The target is the zinc uptake regulation protein of Gammaproteobacteria. Its site is a helical surface, formed by a stretch near the N-terminus and by helices further along the chain, where nonpolar side chains lie among polar and charged ones.

Target sequence: MTYHAQKDSVRNLSMTTQKVERVITHAKDRCMQSGARLTPKRETLLALLVTADKPLSPYELVDQYNATTDARMPANSAYRILDFLVGIDLVHKLRSVNKYIACSHITCDHDHAIPQFLICRECSRVNEIMVDEALIKALHNSVADAGYSLMNSHLEIDCLCDRCTK

The starting design is a 65-residue minibinder with an N-terminal loop and two helices: NNNNDGPLPKPVYLVGRWYSLREMRRLRRALKRAKSARERREIRALIREVERYLRRIERRYRRSQ

Co-folded model of the target and the binder:
Amino acid sequence: MTYHAQKDSVRNLSMTTQKVERVITHAKDRCMQSGARLTPKRETLLALLVTADKPLSPYELVDQYNATTDARMPANSAYRILDFLVGIDLVHKLRSVNKYIACSHITCDHDHAIPQFLICRECSRVNEIMVDEALIKALHNSVADAGYSLMNSHLEIDCLCDRCTK
Amino acid sequence: NNNNDGPLPKPVYLVGRWYSLREMRRLRRALKRAKSARERREIRALIREVERYLRRIERRYRRSQ
């Protein structure tokens, strides 16, 4: 790791903590509005996903949880918590890679924009972009013309990021 | 003003602590491999930054106890 990369990583610690605090506060409010509770275990897994610089598998998440808390979370508990976090839109499951990522828009009200996920095949970097409703509607219409109903409002798109296309 | 003196929830503290300790390990390995006095001085400065941050989040967490 070069000096510049080391310096950037150190500077990000404070900024990352502030982001996690805002996300947890908003997530608690969203849970209360839906009659659910953001338990300490749910908070910790969400905090780990927000802090991560890439999508995490359930196993990677359990390993980080156990290292962070000096605990032994069973894998089935991690799956149940992830199902809860996905079900309340705090976390997205990336089905193509069987990994989870925190929603990048937890702290904003984006009811009309539909996130799409760009996944780099080379480095596994994931970006979330918002796509105009008109484009999504056109996709739905094309799918319907073929005799199918689109089940998900978001897509996972295999790409090469700028770093990997050089 | 961005004063971070408010209470720090346990999950936020634990995650921040874990990442800080991971970063500390990376920096200490880099210090062992450093070849020049300038490089060592720069790495030691980064270590001090991580140590200050870690103490700050620990103080915030203890206040919320």

Every structure and every effect on binding described here comes from calculation, not experiment. The baseline is the best design so far, and residues belong to the binder unless marked as the target's.

Q: What does Leu8→Gly do in the N-terminal loop?

A: The design is predicted to bind worse and is dropped. Leu8 rests against target Glu21, whereas Gly8 cannot be placed with confidence. Losing the side chain may loosen the loop, though the uncertain pose limits interpretation.

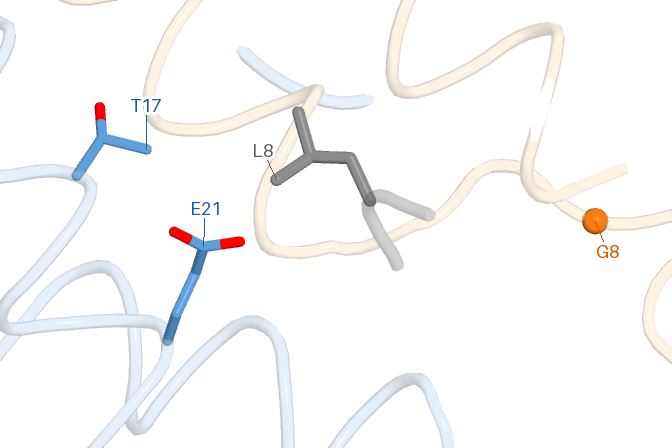
Leu8→Gly is overlaid on the earlier pose, with the old residue gray, the new one orange, and target Thr17 and Glu21 blue. Dashes in these pictures mark polar contacts in a single prediction; the description keeps to bonds found in a majority of the models.

Q: How does Glu23→Val, in helix 1, fare?

A: It ranks far better and becomes the baseline. A hydrogen bond to target Ser9 gives way to packing against the same residue. Trp18 now reaches target Leu48, and Tyr19 meets target Leu13 while losing its hydrogen bond to target Gln64. Partly burying a carboxylate may have cost more than its hydrogen bond repaid.

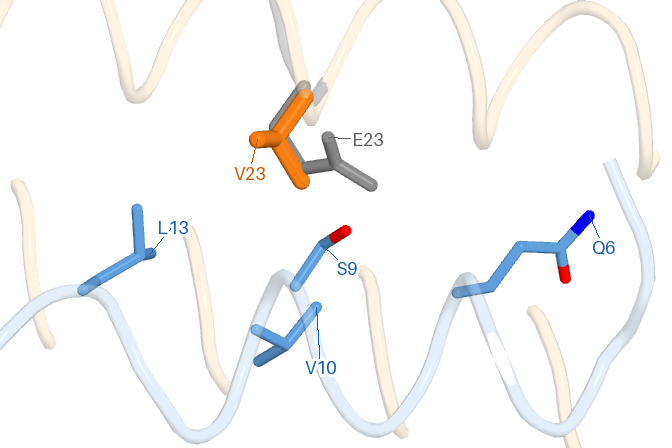
Glu23→Val is shown with target Gln6, Ser9, Val10 and Leu13.

Q: What follows from Leu8→Met in the loop?

A: Predicted binding is improved, and Met8 is kept. Leucine packed against target Glu21, while methionine only grazes target Thr17 and Glu21. A flexible nonpolar chain may settle more easily here, but the contacts do not explain the gain.

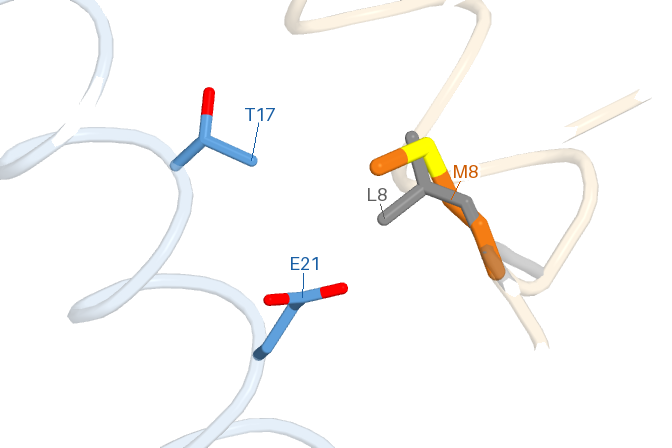
Leu8→Met appears beside target Thr17 and Glu21.

Q: How does Asn3→Leu, near the binder's N-terminus, compare?

A: It ranks about the same, so the baseline stands. Neither the amide nor the nonpolar side chain keeps hold of the target.

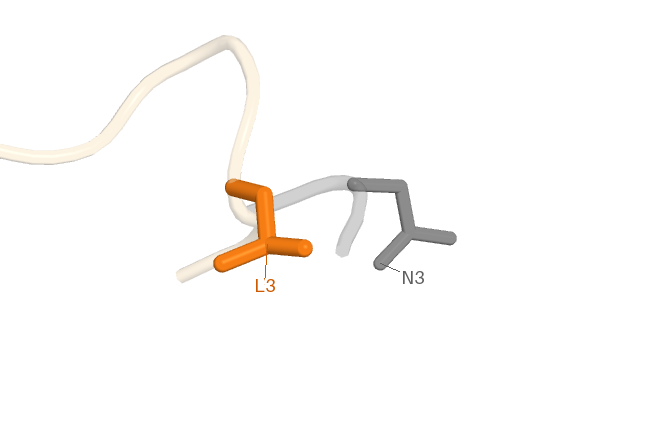
Asn3→Leu is shown with no target residue close enough to draw.

Q: What is the effect of Glu49→Gly in helix 2?

A: Predicted binding is essentially unchanged, and Glu49 stays. Glycine gives up the glutamate's packing against target Val10, which suggests that this contact contributes little.

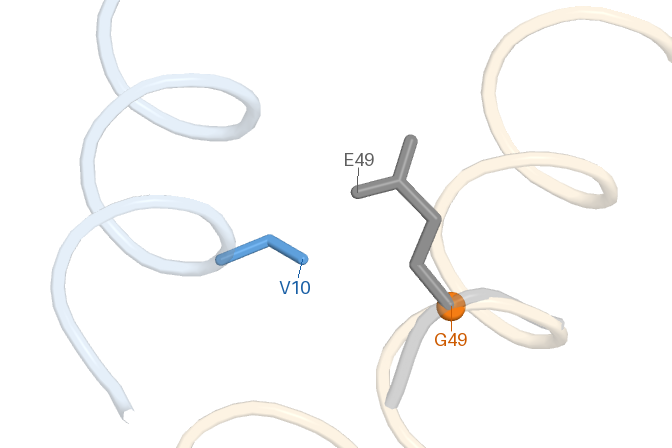
Glu49→Gly is drawn with target Val10.

Q: Where does Val15→Ile, in helix 1, rank?

A: It ranks worse and is discarded. Isoleucine retains valine's contacts with target Ala47 and Leu48 and adds target Thr51, while Leu14 reaches target Thr69. However, Pro11, Val12 and Trp18 lose target Pro40, Val20 and Leu48, respectively. The extra carbon probably nudges the helix out of a close fit.

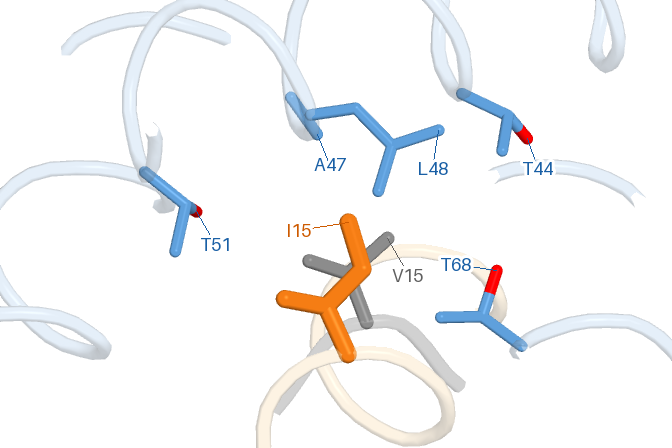
Val15→Ile sits among target Thr44, Ala47, Leu48, Thr51 and Thr68.

Q: What about Pro9→Leu + Pro11→Glu, where the loop enters helix 1?

A: The pair ranks about level with the baseline and is not adopted. Position 9 still only brushes target Lys28 and Glu43, and now target Ile24 too. Glu11 preserves proline's packing against target Pro40, Thr44 and Glu43, despite sharing the last one's negative charge. The two effects could be small or could cancel.

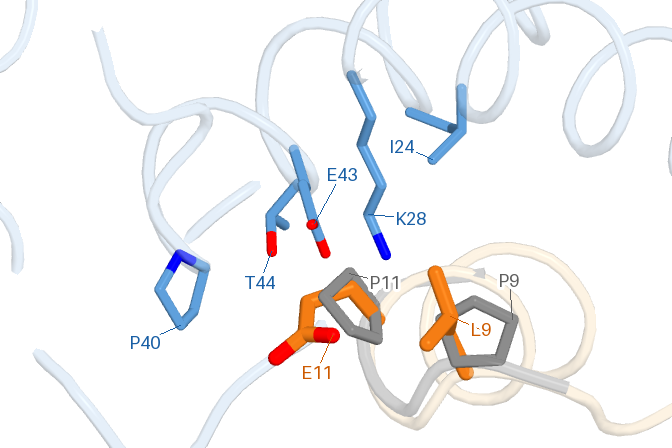
Pro9→Leu + Pro11→Glu is shown with target Ile24, Lys28, Pro40, Glu43 and Thr44.

Q: How does the calculation treat Met8→Arg in the loop?

A: It is strongly disfavored, so Met8 remains. Methionine's light touch on target Thr17 and Glu21 disappears, and arginine forms no lasting contact, even with that glutamate. Pro11 leaves target Pro40, while Arg26 gains target Gln6, and Glu39 and Glu42 make new contacts with target Tyr3, suggesting a shifted binder. Taken with glycine and leucine, this points to a preference for a sizeable, uncharged side chain.

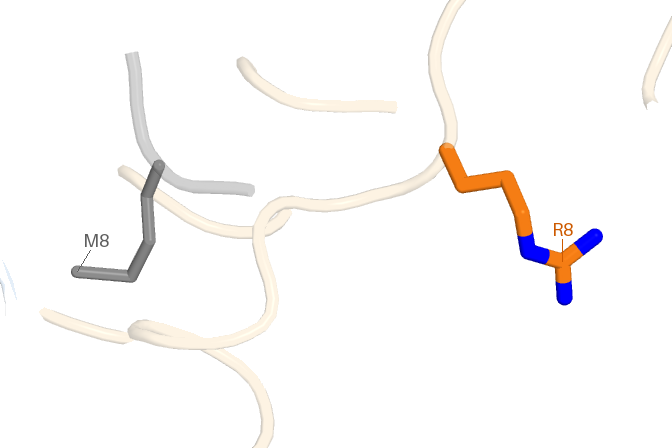
Met8→Arg is shown with the old binder laid onto the new pose and no target residue near enough to draw.

Q: What happens with Ser20→Asp + Arg60→Lys, one in each helix?

A: Predicted binding is reduced, and neither is kept. Position 20 still lies against target Leu13, and position 60 still forms a salt bridge with target Glu21. A carboxylate beside leucine may be costly, or lysine may pair less well than arginine, but this design cannot separate the two.

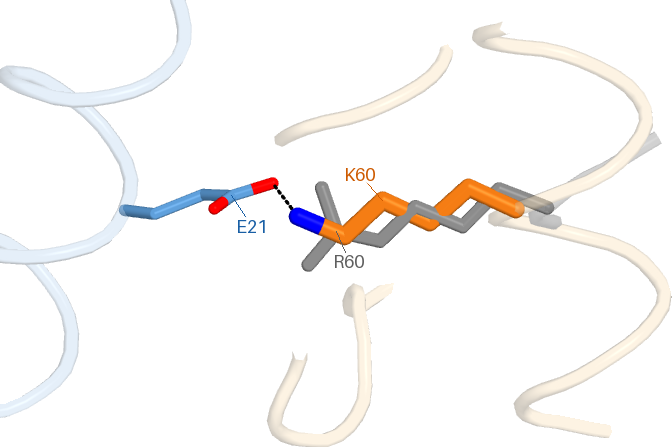
Arg60→Lys is drawn with target Glu21.

Q: How does Gly16→Met + Tyr53→Phe, in helices 1 and 2, perform?

A: It is predicted to bind better, and both mutations join the baseline. Met16 lies against target Thr16 and Thr17, where glycine had no stable contact. Phe53 stays on target Leu13 but loses tyrosine's hydrogen bonds to that residue's backbone and to target Thr17, along with its packing against target Ser14.

Elsewhere, Arg26 gains target Gln6, and Glu39 and Glu42 make new contacts with target Tyr3, while Tyr19 leaves target Thr51 and Val50 leaves target Leu13. Nonpolar packing around target Thr17 may outweigh the lost hydrogen bonds, although neither mutation can be credited alone.

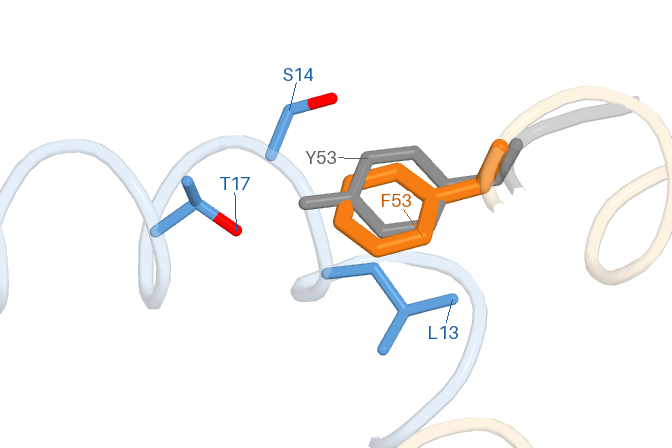
Tyr53→Phe appears with target Leu13, Ser14 and Thr17.

Q: What does Val15→Asp do in helix 1?

A: The calculation disfavors it, and valine stays. Aspartate still touches target Ala47 and Leu48 and adds a hydrogen bond to target Thr51, but among other shifts Trp18 loses target Leu48. That bond probably cannot pay for stripping water from a charge in a largely nonpolar patch.

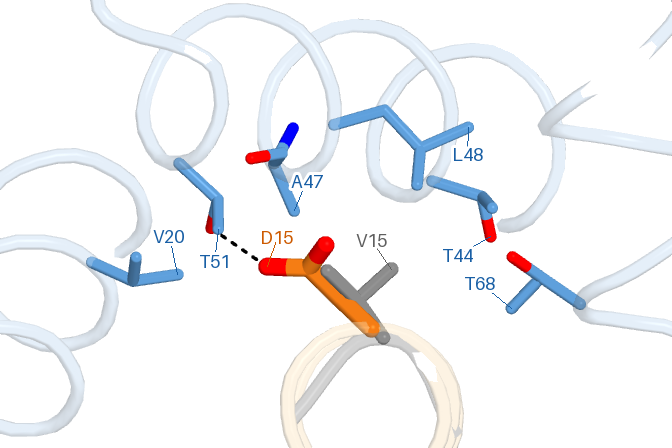
Val15→Asp is shown among target Val20, Thr44, Ala47, Leu48, Thr51 and Thr68.

Q: Where does Leu46→Gln, in helix 2, stand?

A: It ranks about the same and is not carried forward. Leucine spans target Tyr3, Lys7 and Val10, of which glutamine keeps only the lysine. Some neighbouring contacts also lapse, but Ser20 and Val50 both gain target Leu13, which may compensate.

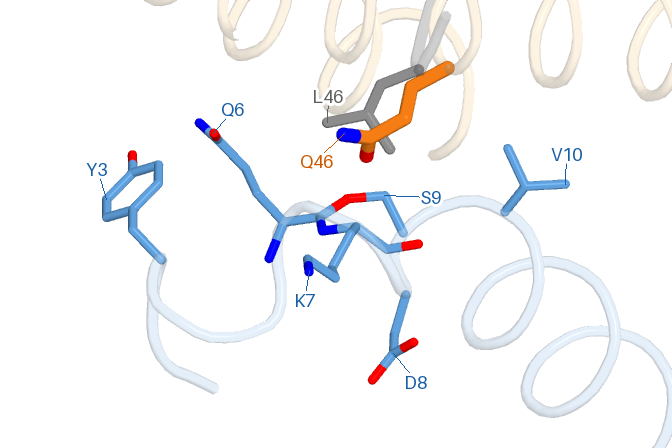
Leu46→Gln is drawn with target residues including Tyr3, Lys7 and Val10.

Q: What comes of Arg26→Asn in helix 1?

A: Predicted binding barely changes, leaving the baseline in place. Arginine leans on target Gln6, whereas the shorter asparagine just skims target Met1 and Gln6. Neither length nor positive charge seems essential here.

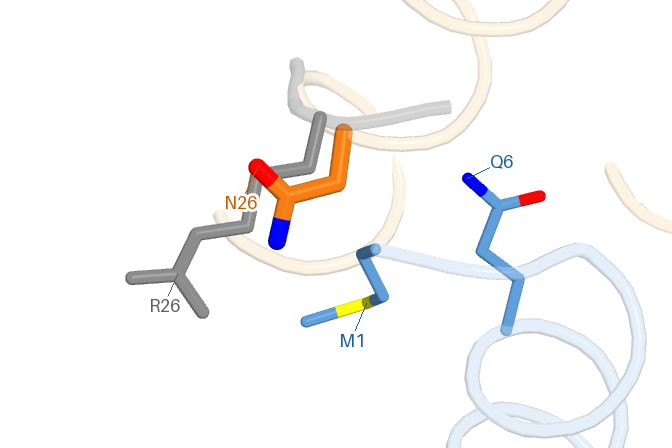
Arg26→Asn appears beside target Met1 and Gln6.

Q: With Met16 and Phe53 now present, how does Val15→Ile fare?

A: It is again predicted to bind worse and is set aside. Beyond target Ala47 and Leu48, isoleucine reaches target Thr44, Thr51 and Thr68. Yet once more Pro11 loses target Pro40 and Trp18 loses target Leu48. A larger side chain can apparently touch more surface while spoiling its neighbours' fit.

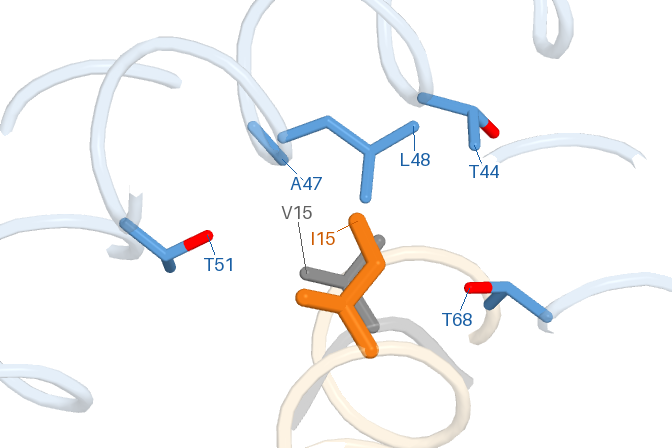
Val15→Ile is shown with target Thr44, Ala47, Leu48, Thr51 and Thr68.

Q: What is the result of Trp18→Thr in helix 1?

A: The calculation has no clear preference, so Trp18 is retained. Its ring covers target Leu48, Gln64, Ala67 and Thr68, while threonine reaches only the last. Val23 also settles against target Ser9. The contacts do not explain why so much packing is dispensable.

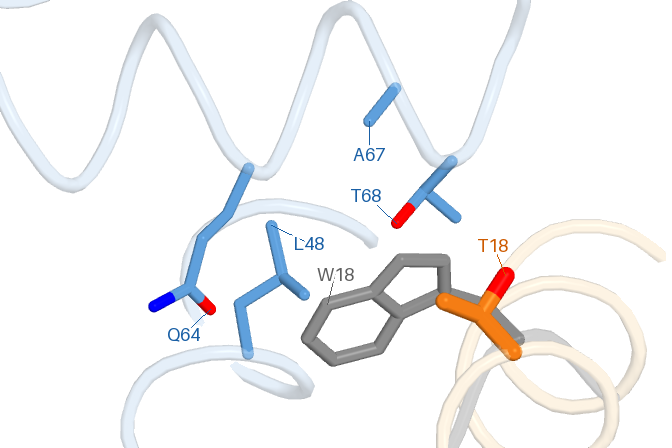
Trp18→Thr is drawn with target Leu48, Gln64, Ala67 and Thr68.

Q: How does Val23→His, in helix 1, compare?

A: It ranks about equal, and Val23 remains. In this baseline valine only grazes target Gln6, Ser9 and Val10, and histidine sits similarly lightly on target Ser9, Val10 and Leu13. The earlier large gain therefore probably owed more to removing glutamate than to valine's shape.

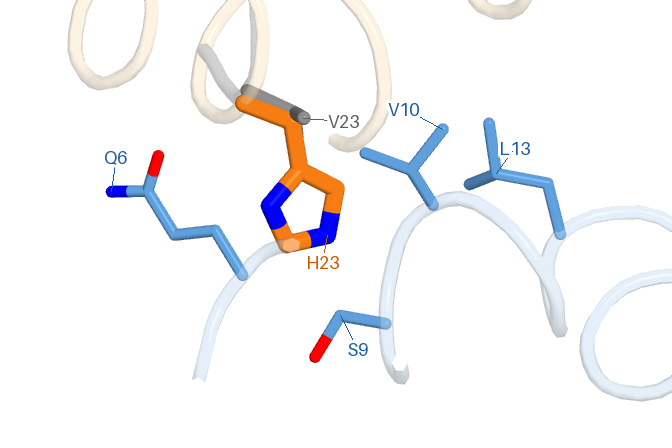
Val23→His appears with target Gln6, Ser9, Val10 and Leu13.

Q: What does Val12→Leu + Leu27→Phe do along helix 1?

A: The pair reduces predicted binding and is dropped. Position 12 keeps target Val20 but trades target Ile24 for the charged target Glu21. Phe27 keeps target Gln6 and adds target Val10, while Arg26 loses target Gln6. Either enlargement could disturb how the helix sits, and their effects cannot be told apart.

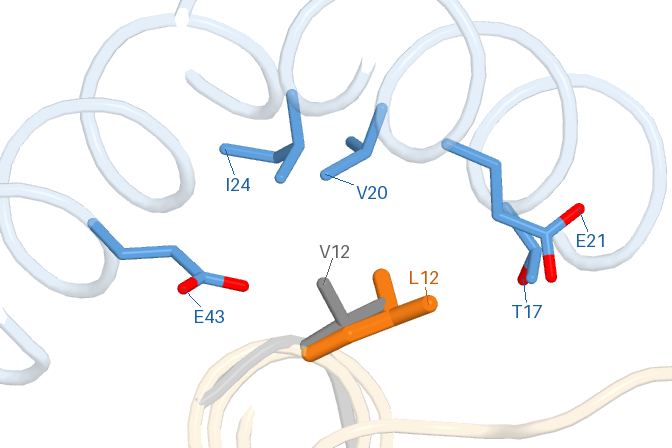
Val12→Leu is shown among target Thr17, Val20, Glu21, Ile24 and Glu43.

Q: What about Asn2→Pro, at the start of the loop?

A: Predicted binding is about the same, and Asn2 stays. Neither residue engages the target steadily, so stiffening this end appears to matter little.

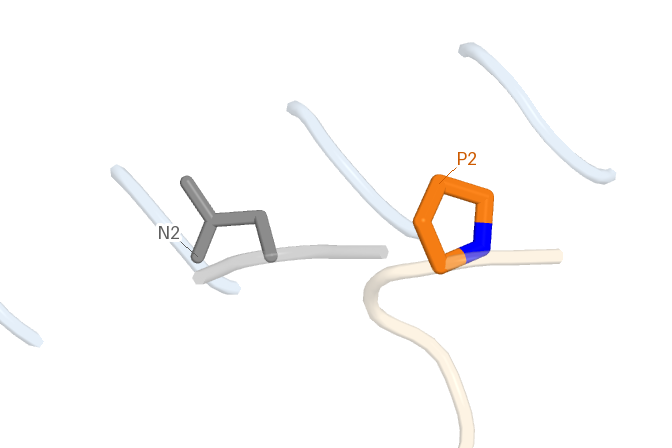
Asn2→Pro is shown with the old binder overlaid on the new pose and no target residue within drawing range.

Q: How does Glu39→Asp, in helix 2, rank?

A: It comes out roughly level and is not adopted. The shorter acid still rests on target Tyr3 and adds a hydrogen bond to it. Competition from water may leave that bond with little net value.

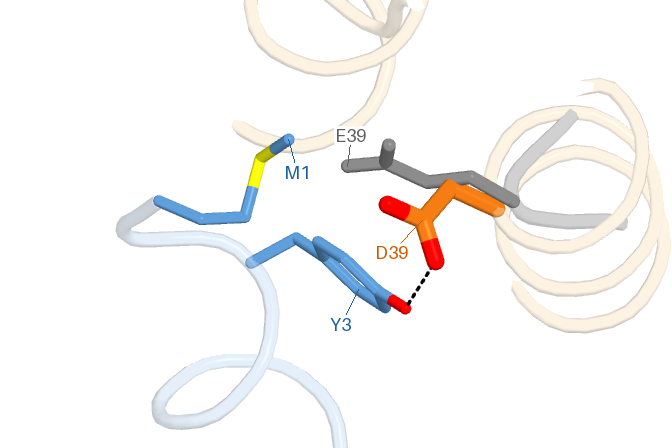
Glu39→Asp is drawn with target Met1 and Tyr3.

The best design overall carries Leu8→Met + Gly16→Met + Glu23→Val + Tyr53→Phe. It is predicted to bind far better than the start, and its interface is modelled with confidence.

Final sequence: NNNNDGPMPKPVYLVMRWYSLRVMRRLRRALKRAKSARERREIRALIREVERFLRRIERRYRRSQ

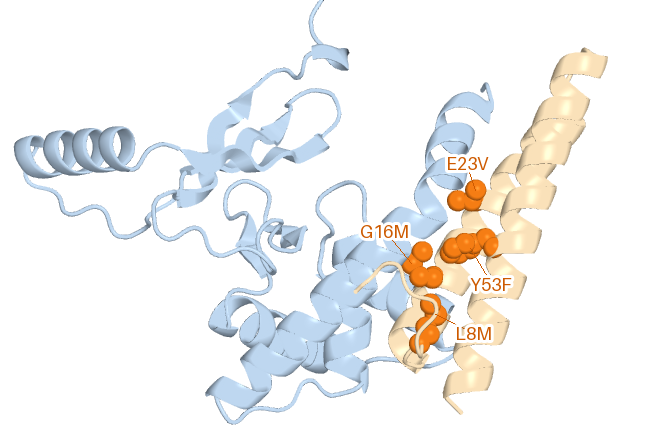
The final complex shows the target in pale blue and the binder in pale orange, with side chains that differ from the start as orange spheres.

Against this target, the predictions favor close, largely nonpolar packing. Helix 1 places Pro11 on target Pro40, Glu43 and Thr44, Val12 on target Val20 and Ile24, and Val15 on target Ala47 and Leu48. At position 15, compact valine is preferred to both isoleucine and aspartate. Met16 and Phe53 are favored as a pair, covering target Thr16, Thr17 and Leu13, and Arg60 supplies a salt bridge to target Glu21. The calculation also prefers a flexible nonpolar residue at position 8 and valine or histidine over glutamate at position 23.

Positions 18, 26, 39, 46 and 49 touch the target but tolerate the replacements tried. The predictions argue against glycine or arginine at 8, extra bulk or negative charge at 15, enlarging 12 and 27 together, and combining Asp20 with Lys60. An added contact or hydrogen bond does not by itself improve predicted binding, so each mutation is best judged together with what its neighbours lose.